# Shaping a minibinder against a mycothiol-dependent maleylpyruvate isomerase domain

Target, an Actinomycetota protein containing a mycothiol-dependent maleylpyruvate isomerase metal-binding domain: MSDVLYHYQRVSEGFGSRLLALKPGQLSLPTPCSDWDVRNLVVHVIDTHWRVASMPEREADPAGDLMSQWSDATAAVQTALADPETSATLVGGMFGERSFASLVDSLLSADTLFHTWDLARATSQGEELDKEAVTRALAYLTPLDEAIRRPGGFGPKIDSAPGADIQTRFLNFGGRAV

Starting binder, 65 residues: DAAEDFKEMAEELREEIKELRKNSGNGSRKTRRRLFALQVALYLLRLFFPDWSNDDDDDEARRRR

The binder's second helix lies along a largely hydrophobic target surface that includes Val52, Val91, Phe100 and Leu107, while its N-terminal region approaches target Met94 and Arg150. All structures and effects here come from computation, not experiment. Each mutant is compared with the parent sequence, the best binder so far.

## Helix 2 and the surrounding contacts

Does the mutant with p.Glu12Ala, p.Arg33Ala, p.Phe36Trp and p.Arg63Phe gain or lose predicted affinity? Arg33 forms salt bridges with target Asp83 and Glu85, and Phe36 rests against target Ser54 and Phe100. Neither; it is about unchanged. Trp36 hydrogen-bonds to target Val52 and Ser54, perhaps offsetting the lost salt bridges.

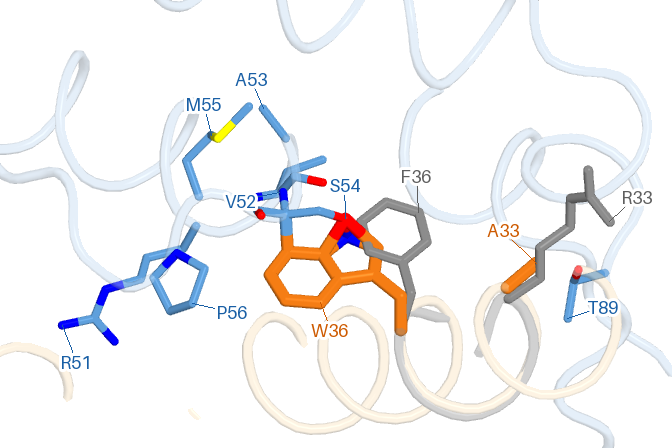
Binder p.Phe36Trp and p.Arg33Ala near target Val52, Ser54 and Thr89, with old side chains gray, new ones orange and target residues blue. In every panel, a dashed line is a polar contact in that particular model; the text goes by what most predictions agree on, which may be fewer bonds.

Is p.Phe36Leu with p.Leu44Phe an upgrade or a downgrade? Phe36 touches target Ala53, Ser54, Thr86 and Phe100; Leu44 touches target Val52, Leu103, Leu107 and Leu108. It is a predicted sideways move. The pose shifts, but Phe44 keeps those neighbours and Leu36 keeps Ser54 and Phe100, suggesting some tolerance among hydrophobic side chains.

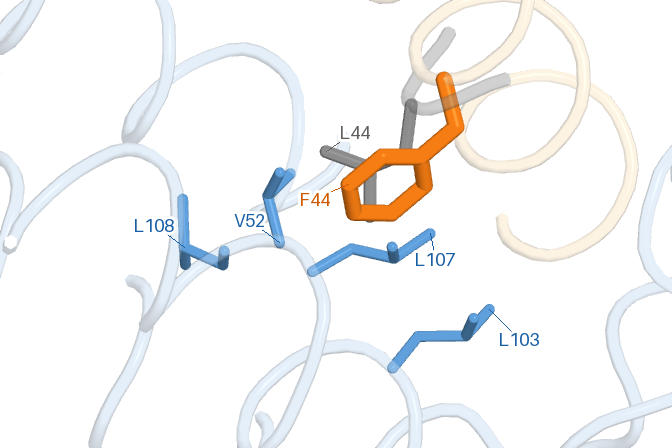
Binder p.Leu44Phe beside target Val52, Leu103, Leu107 and Leu108.

Would p.Arg34Trp, p.Leu38Trp, p.Phe48Gly and p.Arg64Ala tighten the binder's hold? Arg34 and Leu38 touch target Val91, Phe48 sits against target Leu107, Leu141 and Phe154, and Arg64 reaches target Trp36. No, the predicted hold is far weaker, and no reliable pose emerges. Glycine probably empties a hydrophobic pocket, though the tryptophans may also clash.

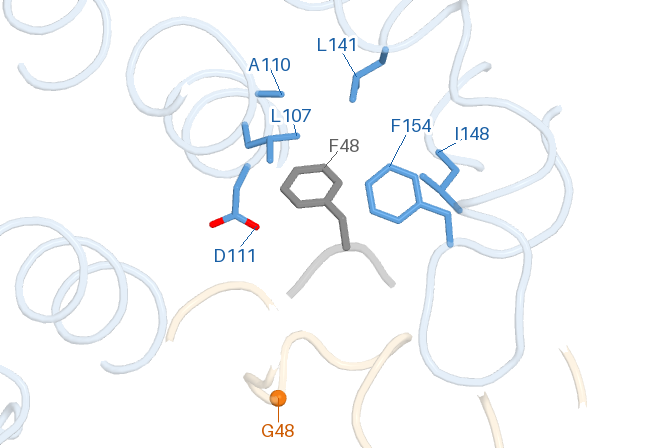
Binder p.Phe48Gly, overlaid on the parent pose, near target Leu107, Leu141 and Phe154.

What is the verdict on p.Asp5Tyr with p.Glu8Asp? Asp5 touches target Met94, while Glu8 has no lasting partner. Neutral, by prediction. Tyr5 keeps that contact and Asp8 only grazes Met94, so the ring apparently adds little.

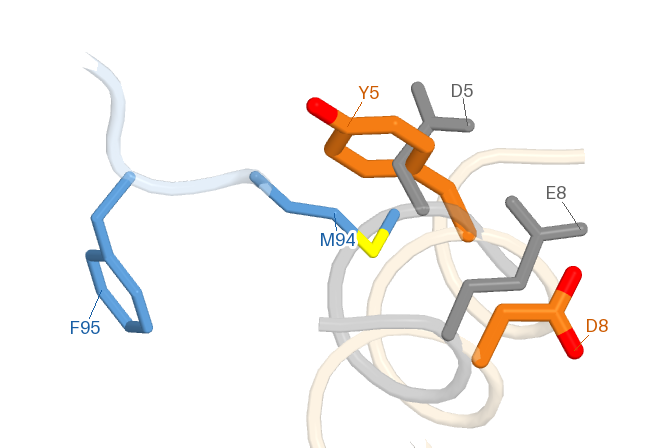
Binder p.Asp5Tyr and p.Glu8Asp near target Met94 and Phe95.

Do p.Ala37Tyr and p.Tyr43Leu raise or lower affinity? Ala37 touches target Thr89; Tyr43 hydrogen-bonds to target Thr48 and leans on its Arg51. Predicted affinity falls, and the pose is uncertain. Tyrosine may be too bulky at 37, but either substitution could be responsible.

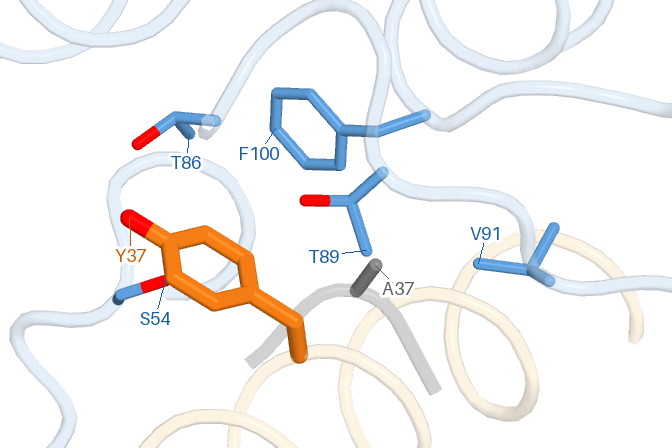
Binder p.Ala37Tyr near target Thr86, Thr89 and Val91.

## The middle of helix 2

Is p.Glu11Lys with p.Tyr43Ala a step up or down? Glu11 makes no lasting contact, and Tyr43 still meets target Thr48 and Arg51. It is a large predicted upgrade and becomes the parent sequence. Ala43 nestles against target Arg51 and Val52, the pose shifts, and binder Phe36 and Gln39 gain hydrogen bonds to target Ser54. Lys11 has no steady partner, so the likelier explanation is that a small residue at 43 lets the helix settle, outweighing lost salt bridges elsewhere.

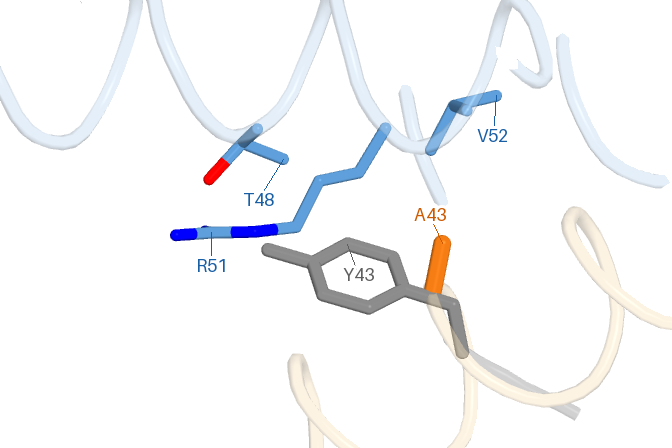
Binder p.Tyr43Ala beside target Thr48, Arg51 and Val52.

Would the binder hold more firmly with p.Asp1Asn, p.Phe6Pro and p.Leu44Phe? Asp1 is now unpartnered, Phe6 touches target Met94, and Leu44 touches target Leu103 and Leu107. Yes, more firmly in the model, and all three carry forward. Pro6 retains Met94, while Phe44 adds target Val52 and Leu108. The ring may fill this patch better in the shifted pose, although it appeared in a neutral mutant earlier and is not isolated here.

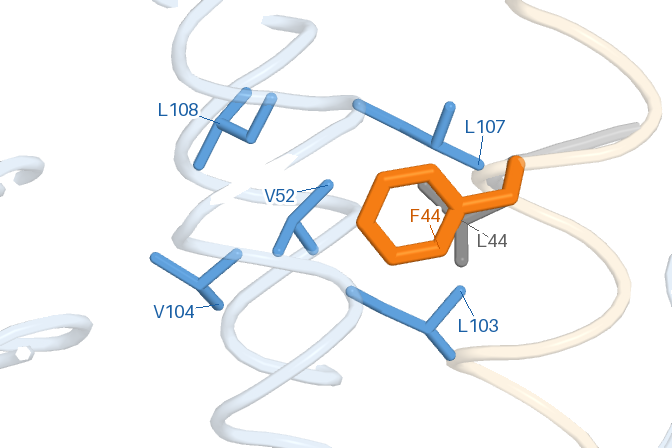
Binder p.Leu44Phe among target Val52, Leu103, Leu107 and Leu108.

How do p.Leu35Ile, p.Phe36His and p.Val40Ser fare? Leu35 grazes target Ser54, while Phe36 and Val40 both cover target Phe100. They are predicted to be strongly detrimental. His36 hydrogen-bonds to Ser54, but both polar replacements leave Phe100, and binder Gln39 loses its Ser54 bonds. Lost hydrophobic cover is a plausible cause.

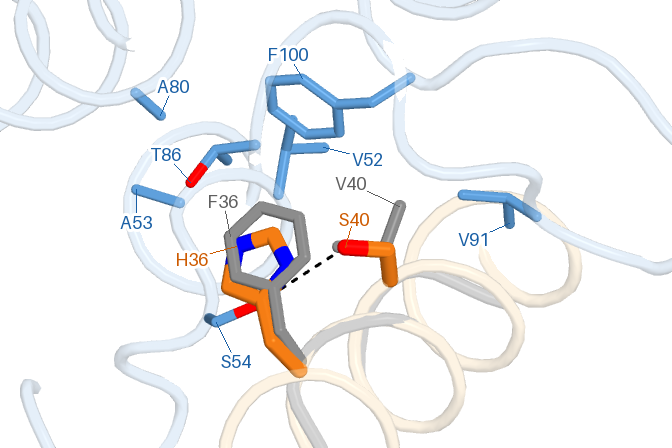
Binder p.Phe36His and p.Val40Ser near target Ser54, Val91 and Phe100.

Does affinity move with p.Leu47Ile, p.Arg64Lys and p.Arg65Met? Leu47 touches target Thr48 and Asp111; neither arginine has a stable partner. Predicted affinity stays about level. Ile47 keeps both contacts, as suits a conservative swap, and the tail positions remain free.

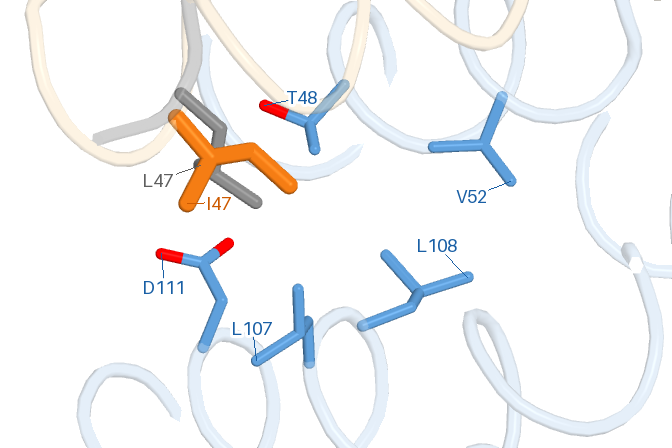
Binder p.Leu47Ile beside target Thr48 and Asp111.

Are p.Phe36Val, p.Val40Gln and p.Trp52His an upgrade or a downgrade? Phe36 and Val40 share target Phe100, and binder Trp52 brushes target Gly152. A predicted downgrade. Val36 retains only target Ser54. Gln40 hydrogen-bonds to that serine, but binder Gln39 lets go of it, so the new bond probably cannot repay the lost packing.

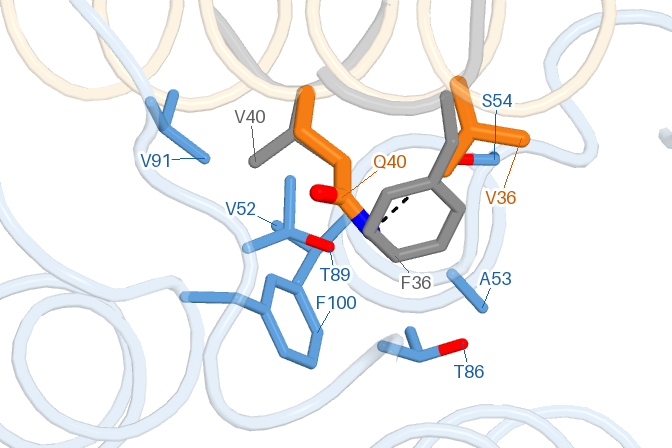
Binder p.Val40Gln and p.Phe36Val near target Ser54, Val91 and Phe100.

## The end of helix 2 and the termini

Would p.Ala37Gln, p.Leu45Phe, p.Phe48Met and p.Arg64Pro strengthen the grip? Ala37 skims target Thr89, Leu45 touches target Met94, and Phe48 meets target Leu107, Leu141, Ile148 and Phe154. No, the modelled grip is about as firm as before. Met48 reaches only target Phe95 and Leu107, and Phe45 slips away from Met94, but a hydrogen bond from Gln37 to the backbone of target Leu90 may compensate.

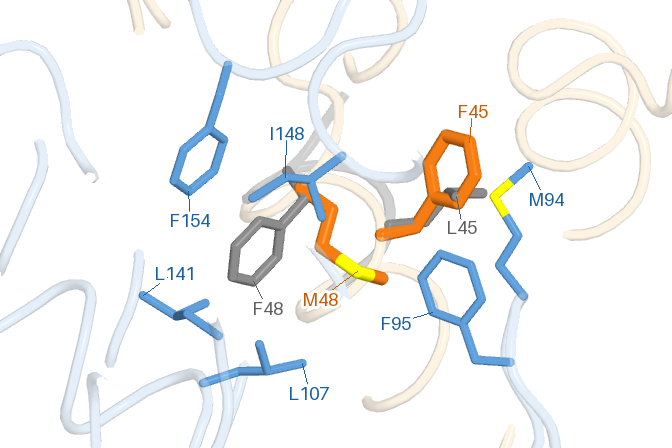
Binder p.Phe48Met and p.Leu45Phe near target Met94, Phe95 and Leu107.

What is the verdict on p.Arg21Tyr, p.Leu47Val, p.Trp52Ser and p.Arg64Asn? Only Leu47 makes substantial contact, with target Thr48 and Asp111. The prediction is neutral. Val47 keeps Asp111 alone, suggesting that a shorter aliphatic side chain suffices.

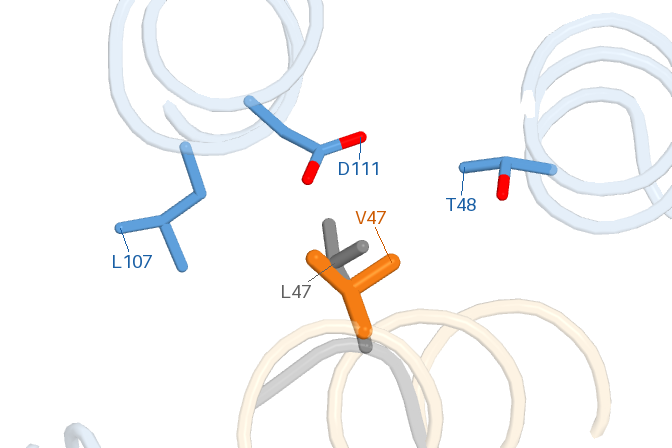
Binder p.Leu47Val near target Thr48 and Asp111.

Is affinity gained or lost with p.Ala2Leu, p.Ala3Asp, p.Glu4Ala and p.Phe48Tyr? The first three residues have at most glancing contacts, while Phe48 occupies the target pocket between Leu107 and Phe154. Predicted affinity is gained, and this mutant becomes the parent sequence. Tyr48 keeps the packing and hydrogen-bonds to the backbone of target Leu107. Leu2 settles against target Phe95, Leu144 and Ala147, and the N-terminal backbone bonds to target Gly93, Met94 and Arg150. Either region, or both, could explain the gain.

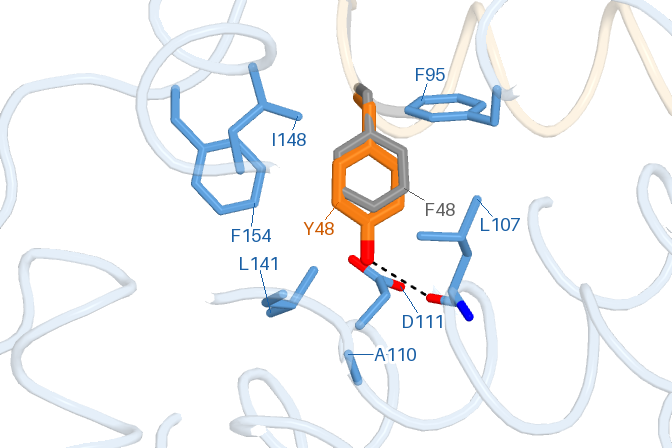
Binder p.Phe48Tyr among target Phe95, Leu107, Leu141 and Phe154.

## Along the contact face

Is p.Arg33Val with p.Ala43Leu a step up or down? Arg33 forms a salt bridge with target Glu85, and Ala43 abuts target Arg51 and Val52. A step down, by prediction. The salt bridge disappears, and although Leu43 keeps its neighbours, binder Phe36 and Gln39 lose their hydrogen bonds involving the backbone at target Ser54's loop. The larger side chain may prop the helix away.

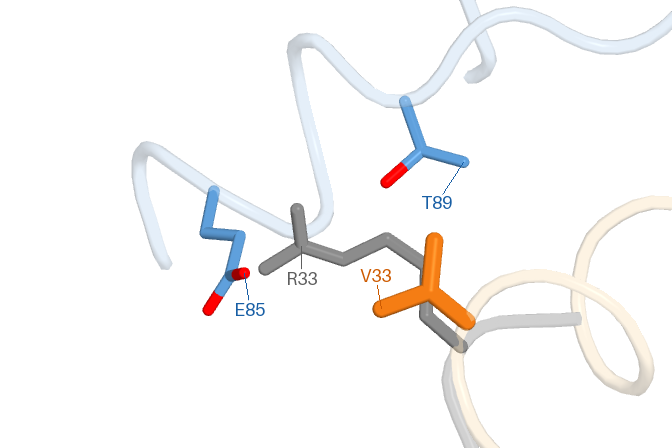
Binder p.Arg33Val near target Glu85 and Thr89.

Would p.Ala41Val and p.Ala43Ile give a firmer hold? Ala41 skims the target loop from Val91 to Gly93, and Ala43 meets target Arg51 and Val52. No, the predicted hold is much weaker. Both replacements pack against the target, yet the same Ser54 bonds vanish. Crowding again seems likely, and β-branched residues also suit helices less well than alanine.

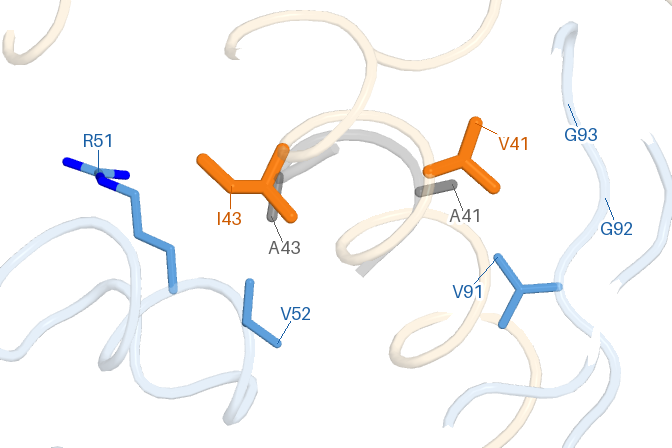
Binder p.Ala43Ile and p.Ala41Val near target Arg51, Val52, Val91 and Gly92.

How do p.Leu2Phe, p.Phe36Met, p.Leu47Lys and p.Phe49His fare? In order, the old residues touch target Phe95, Phe100, Asp111 and Ile148, among others. They are strongly detrimental in the prediction, leaving no dependable pose. Polar replacements at 47 and 49 may disrupt packing, but there are no contacts to show which substitution matters.

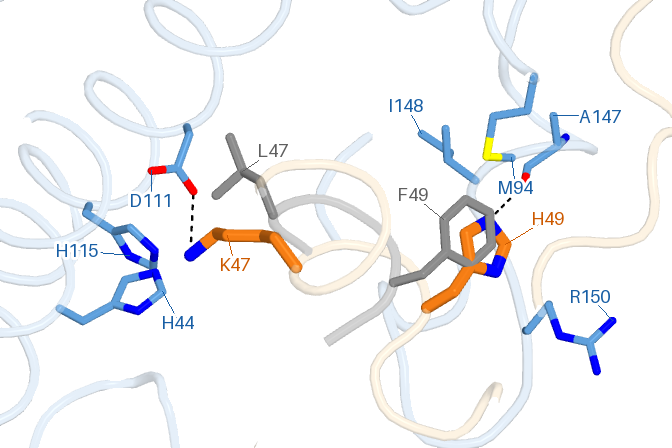
Binder p.Phe49His and p.Leu47Lys near target Met94, Asp111 and Ile148.

## The whole interface

The best design carries p.Asp1Asn, p.Ala2Leu, p.Ala3Asp, p.Glu4Ala, p.Phe6Pro, p.Glu11Lys, p.Tyr43Ala, p.Leu44Phe and p.Phe48Tyr. It is predicted to bind far better than the starting binder, with a confidently modelled interface.

Final sequence: NLDADPKEMAKELREEIKELRKNSGNGSRKTRRRLFALQVALAFLRLYFPDWSNDDDDDEARRRR

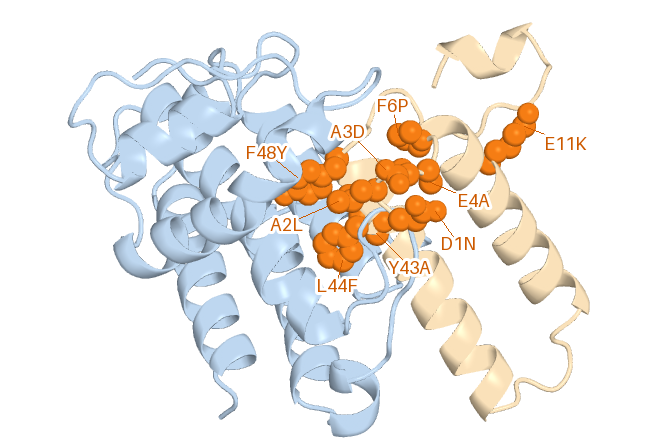
The final complex, with the target pale blue, the binder pale orange and side chains that differ from the start as orange spheres.

What does this target want? The predictions favor a hydrophobic face on binder helix 2: a sizeable nonpolar residue at 36 and valine at 40 over target Phe100, phenylalanine at 44 against the target's leucine patch, and an aliphatic residue at 47. Tyrosine at 48 offers both packing and a hydrogen bond, and Phe49 covers target Ile148. Alanine is favored at 43, and perhaps 41, apparently letting binder Phe36 and Gln39 bond to target Ser54. Leucine at 2 appears to help anchor the N-terminus, while the C-terminal tail tolerates variety.

Because substitutions came in groups, individual credit remains an inference. The predictions nonetheless argue against bulk at 43, glycine at 48, and trading hydrophobic packing at 36, 40, 47 or 49 for polar side chains.